User: What is the target?

Expert: It is a YafQ family toxin from a Pseudomonas type II toxin-antitoxin system.

User: Here is its sequence: MAKKPPKQAQNESPDPKRAALPRRVDYTAEFGKSWERHNRAGRSDMKAMREVMTMIWMGQPLPPSYRDHELRGEWEGTRECHVGGDFLLIYQATEREVVFVDLGTHSELFR

And the starting nanobody: EVQLVESGGGVVQPGGSLRLSCVASRISLSDSIIAWYRQTPGNQRDWLATISIDGRTNYADSVKGRFTVSRDNAKNTVYLQMNSLRPEDTALYYCRDPIRNYWGQGTLVTVSS

Predicted structure:
Amino acid sequence: MAKKPPKQAQNESPDPKRAALPRRVDYTAEFGKSWERHNRAGRSDMKAMREVMTMIWMGQPLPPSYRDHELRGEWEGTRECHVGGDFLLIYQATEREVVFVDLGTHSELFR
Amino acid sequence: EVQLVESGGGVVQPGGSLRLSCVASRISLSDSIIAWYRQTPGNQRDWLATISIDGRTNYADSVKGRFTVSRDNAKNTVYLQMNSLRPEDTALYYCRDPIRNYWGQGTLVTVSS
Repeated sequence: MAKKPPKQAQNESPDPKRAALPRRVDYTAEFGKSWERHNRAGRSDMKAMREVMTMIWMGQPLPPSYRDHELRGEWEGTRECHVGGDFLLIYQATEREVVFVDLGTHSELFR
Repeated sequence: EVQLVESGGGVVQPGGSLRLSCVASRISLSDSIIAWYRQTPGNQRDWLATISIDGRTNYADSVKGRFTVSRDNAKNTVYLQMNSLRPEDTALYYCRDPIRNYWGQGTLVTVSS
């Protein structure tokens, strides 16, 4: 199955402003499946999800309401944030790359 | 194609030690968290330990204090040092990139007198 390439942010600076460019972004296969499922179901706030993903990609701090935090244990070093209600985003972020790992409810992600 | 390959399994006596290796091809382990699991026949795979990209570690209670995970990014390898082995540690051991869901084929550890 061919993956769509990630869309690049359109805020590109000319030159030494590369430090302002967004990091590389990647998506897991599982993220893609969960995205499609939630998008098709129509009950999850996918606009809010895209907004949070944009903030993460751009390196902006998330507002406290997202309760962004590091996961421990099996997922040590990845992060979780609450997009709203029981709707979560799991991701990994380094200085060079953001990987969107999965999204969904607690029961979908941790069962 | 991405592959994770475990090695270092074998037969040891109770109280002994083994070091398992997880070597990756086509991905850099310096960009991945890596976790170790084990499986006995008829059971699900049990999580044992994870090492983050920056080297932070976490362990399941059943192995804490006896097992140590580490990485050597120059060799694209993650290790599981297993000390004070017990017969109940007998299992097939797997490494995994949990983010991208890549699994190795497993390496067998047998602890018996």

Where is the site?

Expert: It spans the target's loop from Glu70 to Thr78, strand residues including Gln92, Val99 and Val101, and the stretch from Asp26 to Glu30. Numbering is sequential along each chain, and changes are always the binder's. All structures and outcomes here are computed, not measured.

User: Ser52 in CDR2 rests on target Glu76, and Ile99 in CDR3 on target Trp75, Thr78, Gln92 and Val101. Is S52E/I99T expected to enhance or reduce affinity?

Expert: Expected to reduce it greatly, with no reliable pose. Charge repulsion and lost hydrophobic contact are both plausible causes. The start remains our reference, the best design so far.

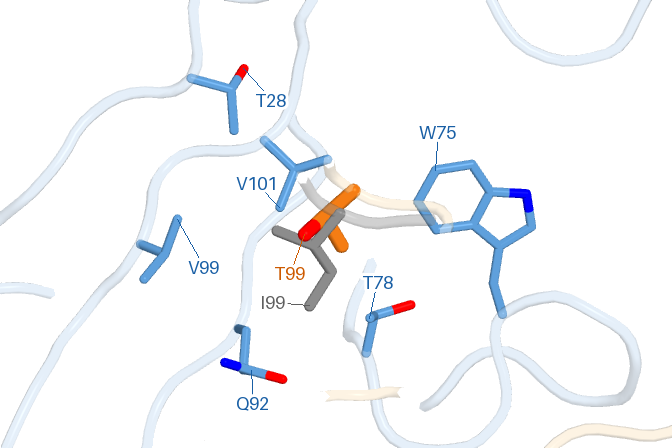
I99T overlaid on the earlier pose near target Trp75 and Val101, with the old side chain gray, the new orange and target residues blue. Dashes in these pictures mark polar contacts in a single prediction; the description keeps to bonds found in a majority of the models.

User: In CDR1, Asp31 pairs with target Arg96 and Ile33 contacts target Trp75. Hypothetically, would D31F/I33L make binding worse or better?

Expert: Neither, as modelled, so the reference stays. Leucine keeps the contact while phenylalanine finds no partner, suggesting the salt bridge is dispensable.

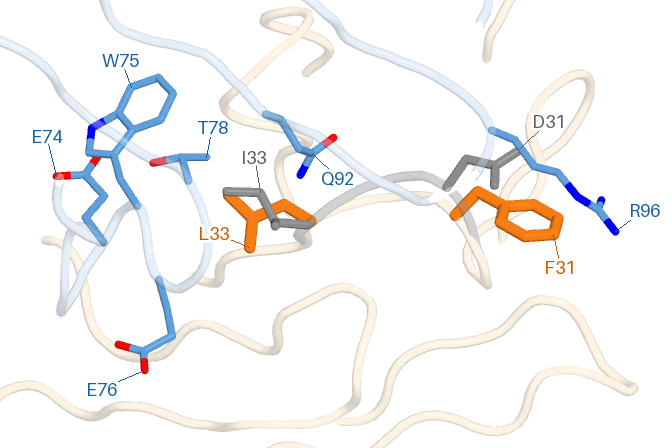
D31F/I33L with target Trp75 and Arg96.

User: Thr50 in CDR2 hydrogen-bonds to the target's backbone at Gly73 and Glu74. True or false: T50K changes binding very little.

Expert: False; predicted binding deteriorates sharply, and no convincing pose emerges. Lysine probably cannot fit where the small threonine nestles against the loop.

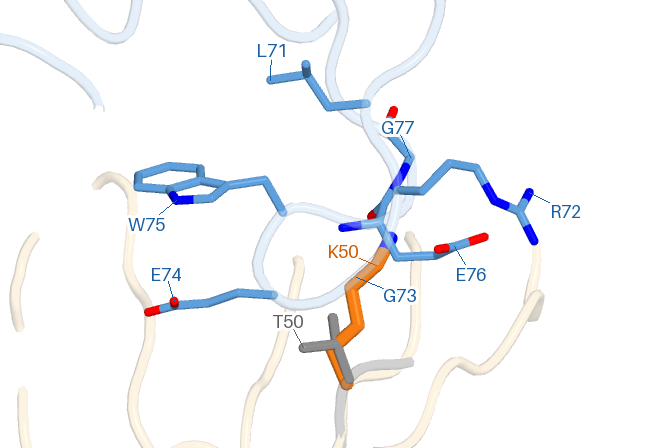
T50K overlaid on the earlier pose beside target Gly73 and Glu74.

User: Pro98 in CDR3 lies against target Trp75. What is your verdict on T50G/P98F: help, hindrance or neither?

Expert: A predicted hindrance, with the pose uncertain. Glycine lacks threonine's hydroxyl and phenylalanine adds bulk; either could be responsible.

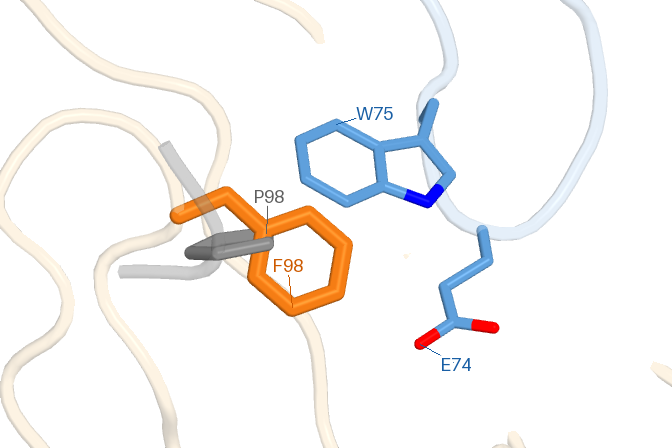
P98F overlaid on the earlier pose near target Glu74 and Trp75.

User: Ser32 in CDR1 has no steady partner; Asn58 in CDR2 touches target Gly73 and hydrogen-bonds to Glu76. What's S32R/N58S likely to do to binding?

Expert: Likely enhance it, making this the reference. Ser58 hydrogen-bonds to the backbone of target Gly73, while Arg32 makes no lasting contact. The shorter serine may fit the loop better, though neither change is tested alone.

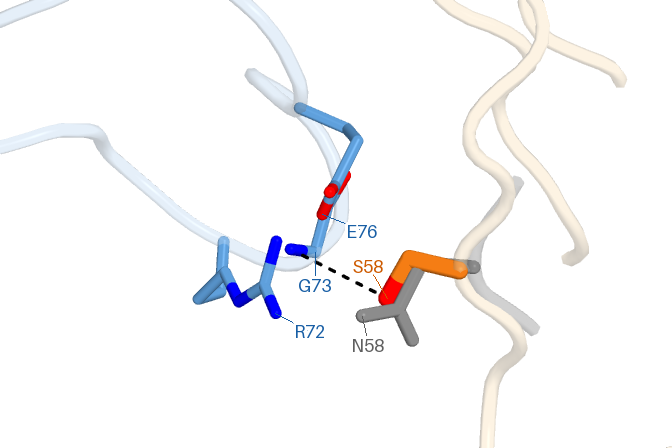
N58S with target Gly73 and Glu76.

User: Arg100 in CDR3 forms a salt bridge with target Glu97. If we make R100N, do we lose affinity?

Expert: Yes, predicted affinity falls. Asparagine, short and neutral, apparently cannot reach a partner.

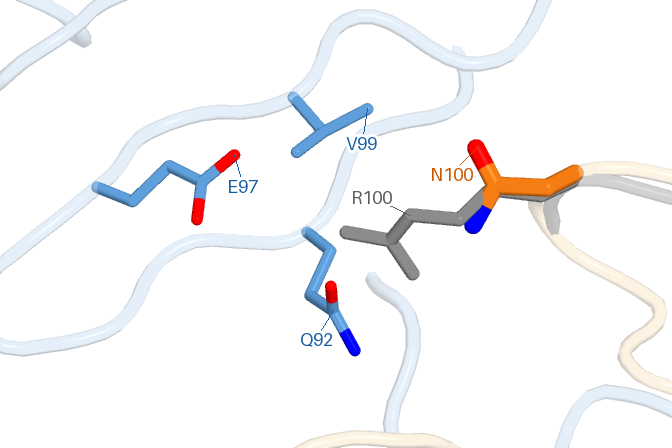
R100N near target Glu97 and Val99.

User: Arg56 in CDR2 bridges target Glu70 and Glu76, close to Arg72. Is R56S expected to enhance or reduce affinity?

Expert: Expected to do neither, so it is not kept. Serine merely rests on target Glu76. Relief from target Arg72's like charge may offset the lost bridges.

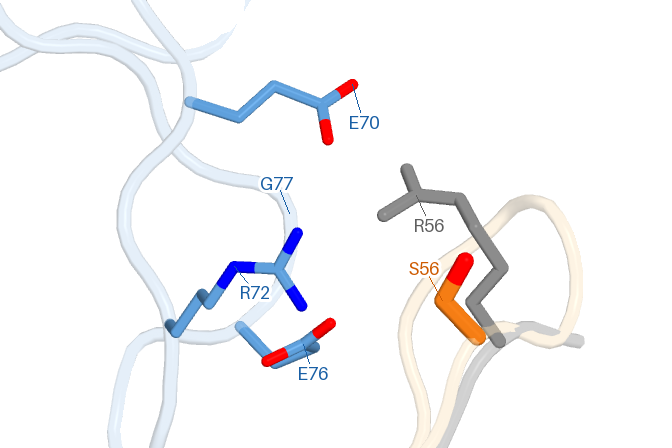
R56S with target Glu70, Arg72 and Glu76.

User: Neighbouring Thr57 only grazes target Glu76. Would R56H/T57S make binding worse or better?

Expert: Neither, in the prediction, and the reference stands. Both new residues just brush target Glu76, again suggesting that Arg56's bridges add little overall.

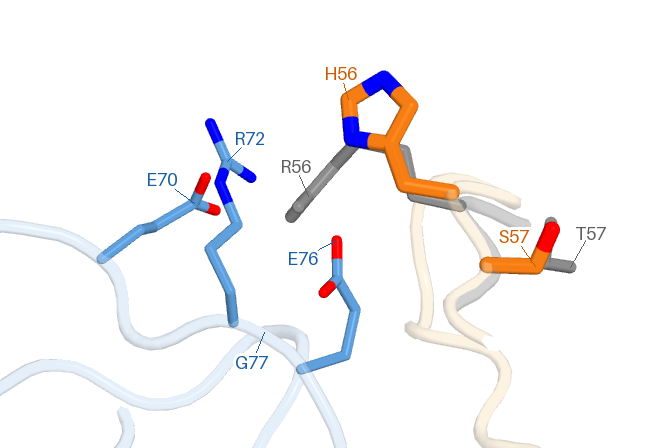
R56H/T57S near target Glu70 and Glu76.

User: Ile99 now sits against target Thr78, Gln92 and Val101. True or false: I99Q changes binding very little.

Expert: False; computed binding deteriorates severely, without a trustworthy pose. This patch seems to need a branched hydrophobic side chain, and a polar amide is a poor substitute.

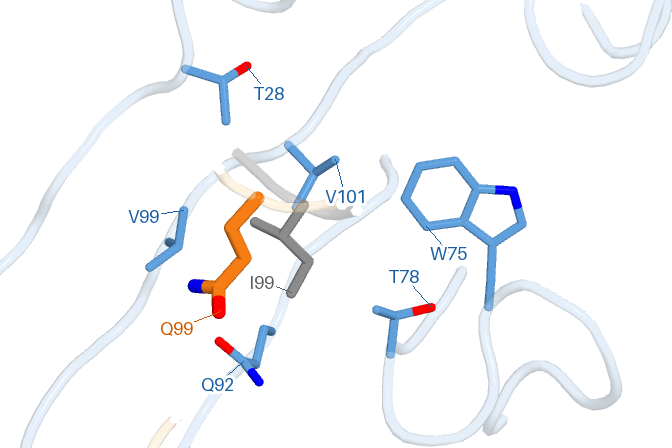
I99Q overlaid on the earlier pose near target Thr78, Gln92 and Val101.

User: The binder's Arg96, in CDR3, pairs with target Glu74, and Pro98 contacts target Trp75. Your verdict on R96Q/P98L?

Expert: A major predicted hindrance, leaving the pose unresolved. Losing the salt bridge is a plausible cause, but leucine may contribute.

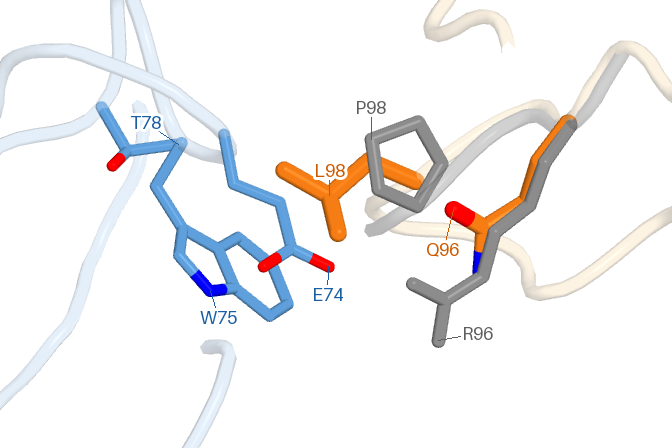
R96Q/P98L overlaid on the earlier pose by target Glu74 and Trp75.

User: What's P98R, replacing that same proline on target Trp75, likely to do?

Expert: Likely enhance binding greatly; it becomes the reference. Arg98 keeps the tryptophan contact and adds a second salt bridge to target Glu74, probably because arginine offers both a long packing surface and a positive tip. The binder's Arg100 and Asn101 also gain bonds to target Asp26 and Glu30, respectively.

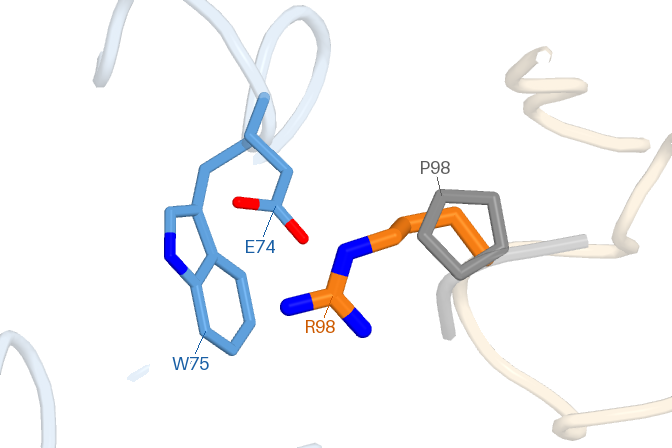
P98R with target Glu74 and Trp75.

User: Ser52 touches target Glu76, and Arg98 holds target Glu74 and Trp75. If we make S52R/R98Q, do we lose affinity?

Expert: Yes, modelled affinity falls. Arg52 bridges target Glu70 and Glu76, and Gln98 bonds to Glu74's backbone, but both salt bridges to Glu74 vanish. Pairing with that glutamate appears more valuable.

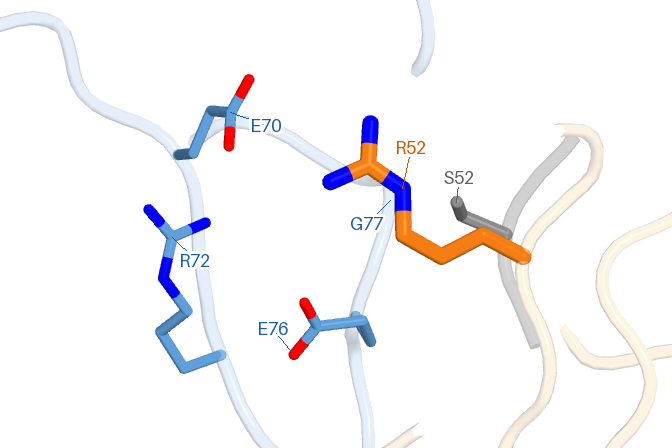
S52R with target Glu70, Arg72 and Glu76.

User: Ile33 now contacts target Gly77, and Arg56 bridges target Glu70 and Glu76. Is I33V/R56G expected to enhance or reduce affinity?

Expert: Expected to reduce it. Both smaller residues scarcely reach the target. Since position 56 tolerated other replacements, valine's shorter reach or glycine's flexibility may be the cost.

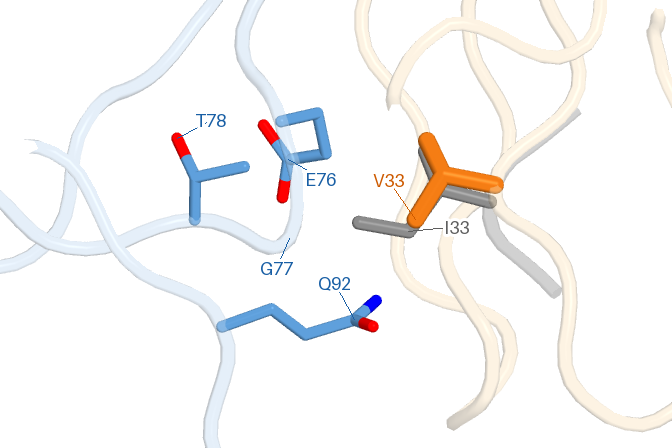
I33V near target Glu76, Gly77 and Gln92.

User: Would S52K/R96G, replacing the serine on target Glu76 and the arginine paired with target Glu74, make binding worse or better?

Expert: Much worse, as predicted. Lys52 bridges target Glu70 and Glu76, but Gly96 contacts nothing, and Thr50 loses its hold on target Glu74. Again, new bridges do not seem to compensate.

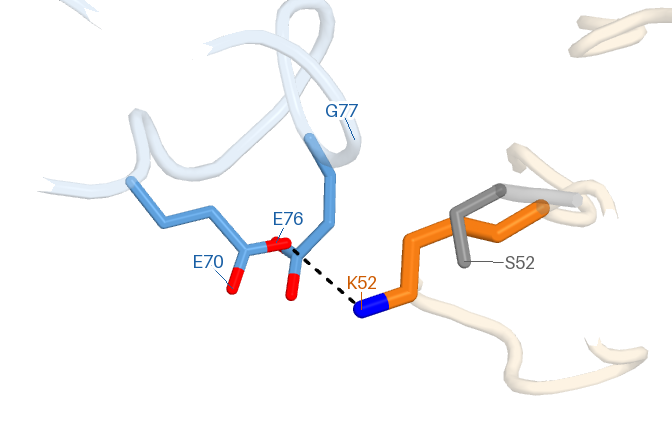
S52K with target Glu70 and Glu76.

User: Leu29 in CDR1 has no steady contact, and Ile53 in CDR2 skims target Gln92 and Thr94. True or false: L29I/I53N changes binding very little.

Expert: False; predicted binding improves, giving a new reference. Asn53 and the backbone of Asp31 both hydrogen-bond to target Gln92, while Ile29 has no partner. An amide probably suits this polar spot, though the changes are not separated.

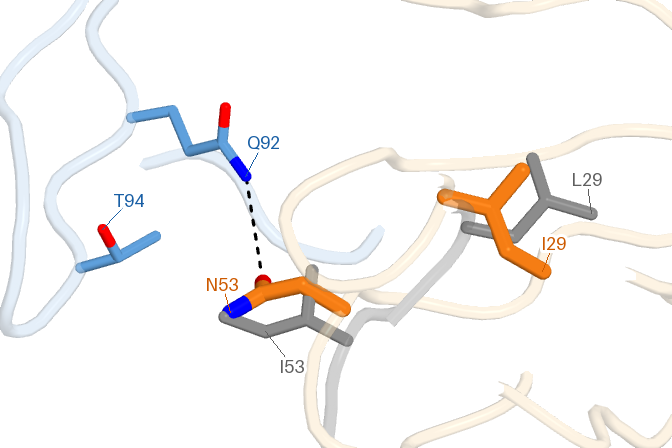
L29I/I53N with target Gln92 and Thr94.

User: Asp31 contacts target Gln92, Thr94 and Arg96; Arg100 bridges target Asp26 and Glu97 and touches target Val99. Your verdict on D31E/R100L?

Expert: A predicted hindrance. Glu31 keeps most contacts, but Leu100 makes none, and the bonds from Asn53 to target Gln92 and Arg98 to target Glu74 disappear. Leucine may be too short, as asparagine seemed.

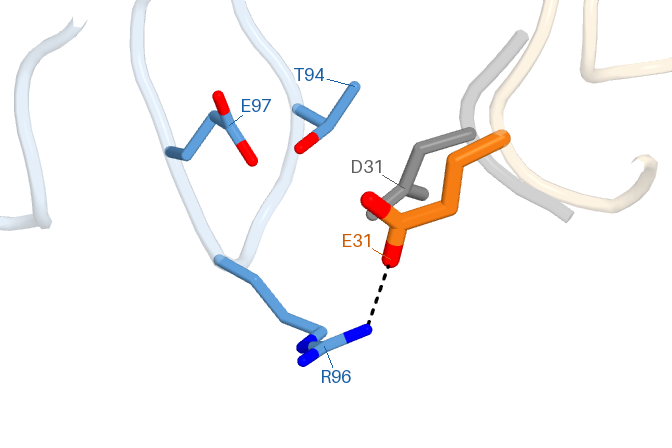
D31E near target Thr94, Arg96 and Glu97.

User: Ile99 now rests on target Val99 and Val101, and Arg100 has those same bridges. What's I99V/R100W likely to do?

Expert: Likely enhance binding, so it becomes the reference. The binder's new valine keeps both contacts and adds target Gln92. Trp100 spreads across target Asp26, Tyr27, Thr28 and Val99. Its broad ring may more than replace the salt bridges, though valine could share the credit.

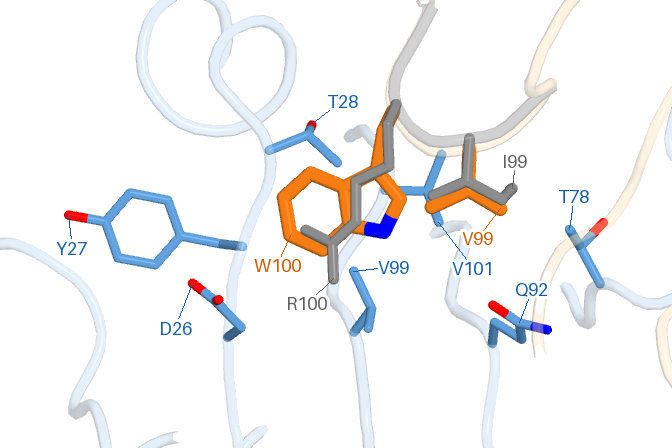
I99V/R100W with target Asp26, Tyr27, Thr28, Val99 and Val101.

User: Arg56 bridges target Glu70 and Glu76, and the binder's Arg96 pairs with target Glu74. If we make R56K/R96E, do we lose affinity?

Expert: Yes, predicted affinity falls steeply. Lys56 keeps the bridge to target Glu70, but Glu96 has no partner. Putting a negative charge near target Glu74 is the likelier cause.

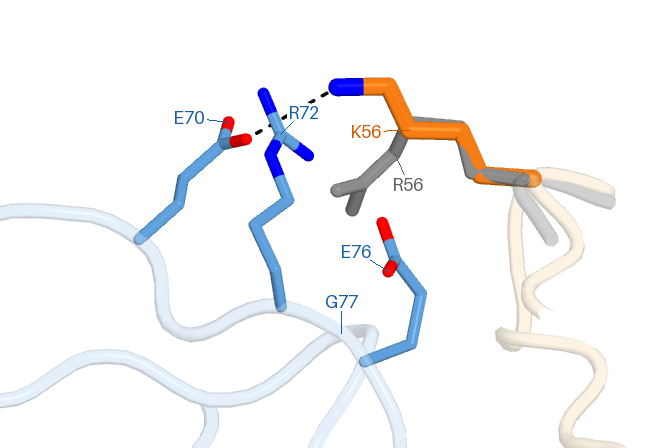
R56K with target Glu70, Arg72 and Glu76.

User: Which design is best overall?

Expert: The one carrying L29I/S32R/I53N/N58S/P98R/I99V/R100W, predicted to bind far better than the start, with a confidently modelled interface.

Its sequence is: EVQLVESGGGVVQPGGSLRLSCVASRISISDRIIAWYRQTPGNQRDWLATISNDGRTSYADSVKGRFTVSRDNAKNTVYLQMNSLRPEDTALYYCRDRVWNYWGQGTLVTVSS

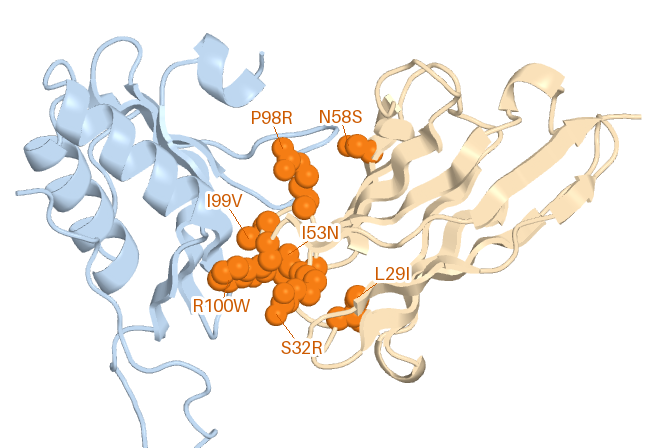
The final complex, with the target pale blue, the binder pale orange and changed side chains as orange spheres.

User: What does this target want from a binder?

Expert: The predictions favor surrounding target Glu74 with the binder's Arg96, Arg98 and Thr50, supported by framework Tyr37 and Trp47. They favor a branched hydrophobic residue at binder position 99 and a long or broad one, tryptophan or arginine, at 100. Ser58 against target Gly73 and Asn53 beside target Gln92 also appear useful, although each arrived with another change.

They disfavor lysine at binder position 50, polar residues at 99, and asparagine or leucine at 100. Every design replacing the binder's Arg96 fared far worse, though always with a second change. Salt bridges from positions 31 and 56 look expendable, and adding them from 52 does not appear to make up for weakening the hold on target Glu74.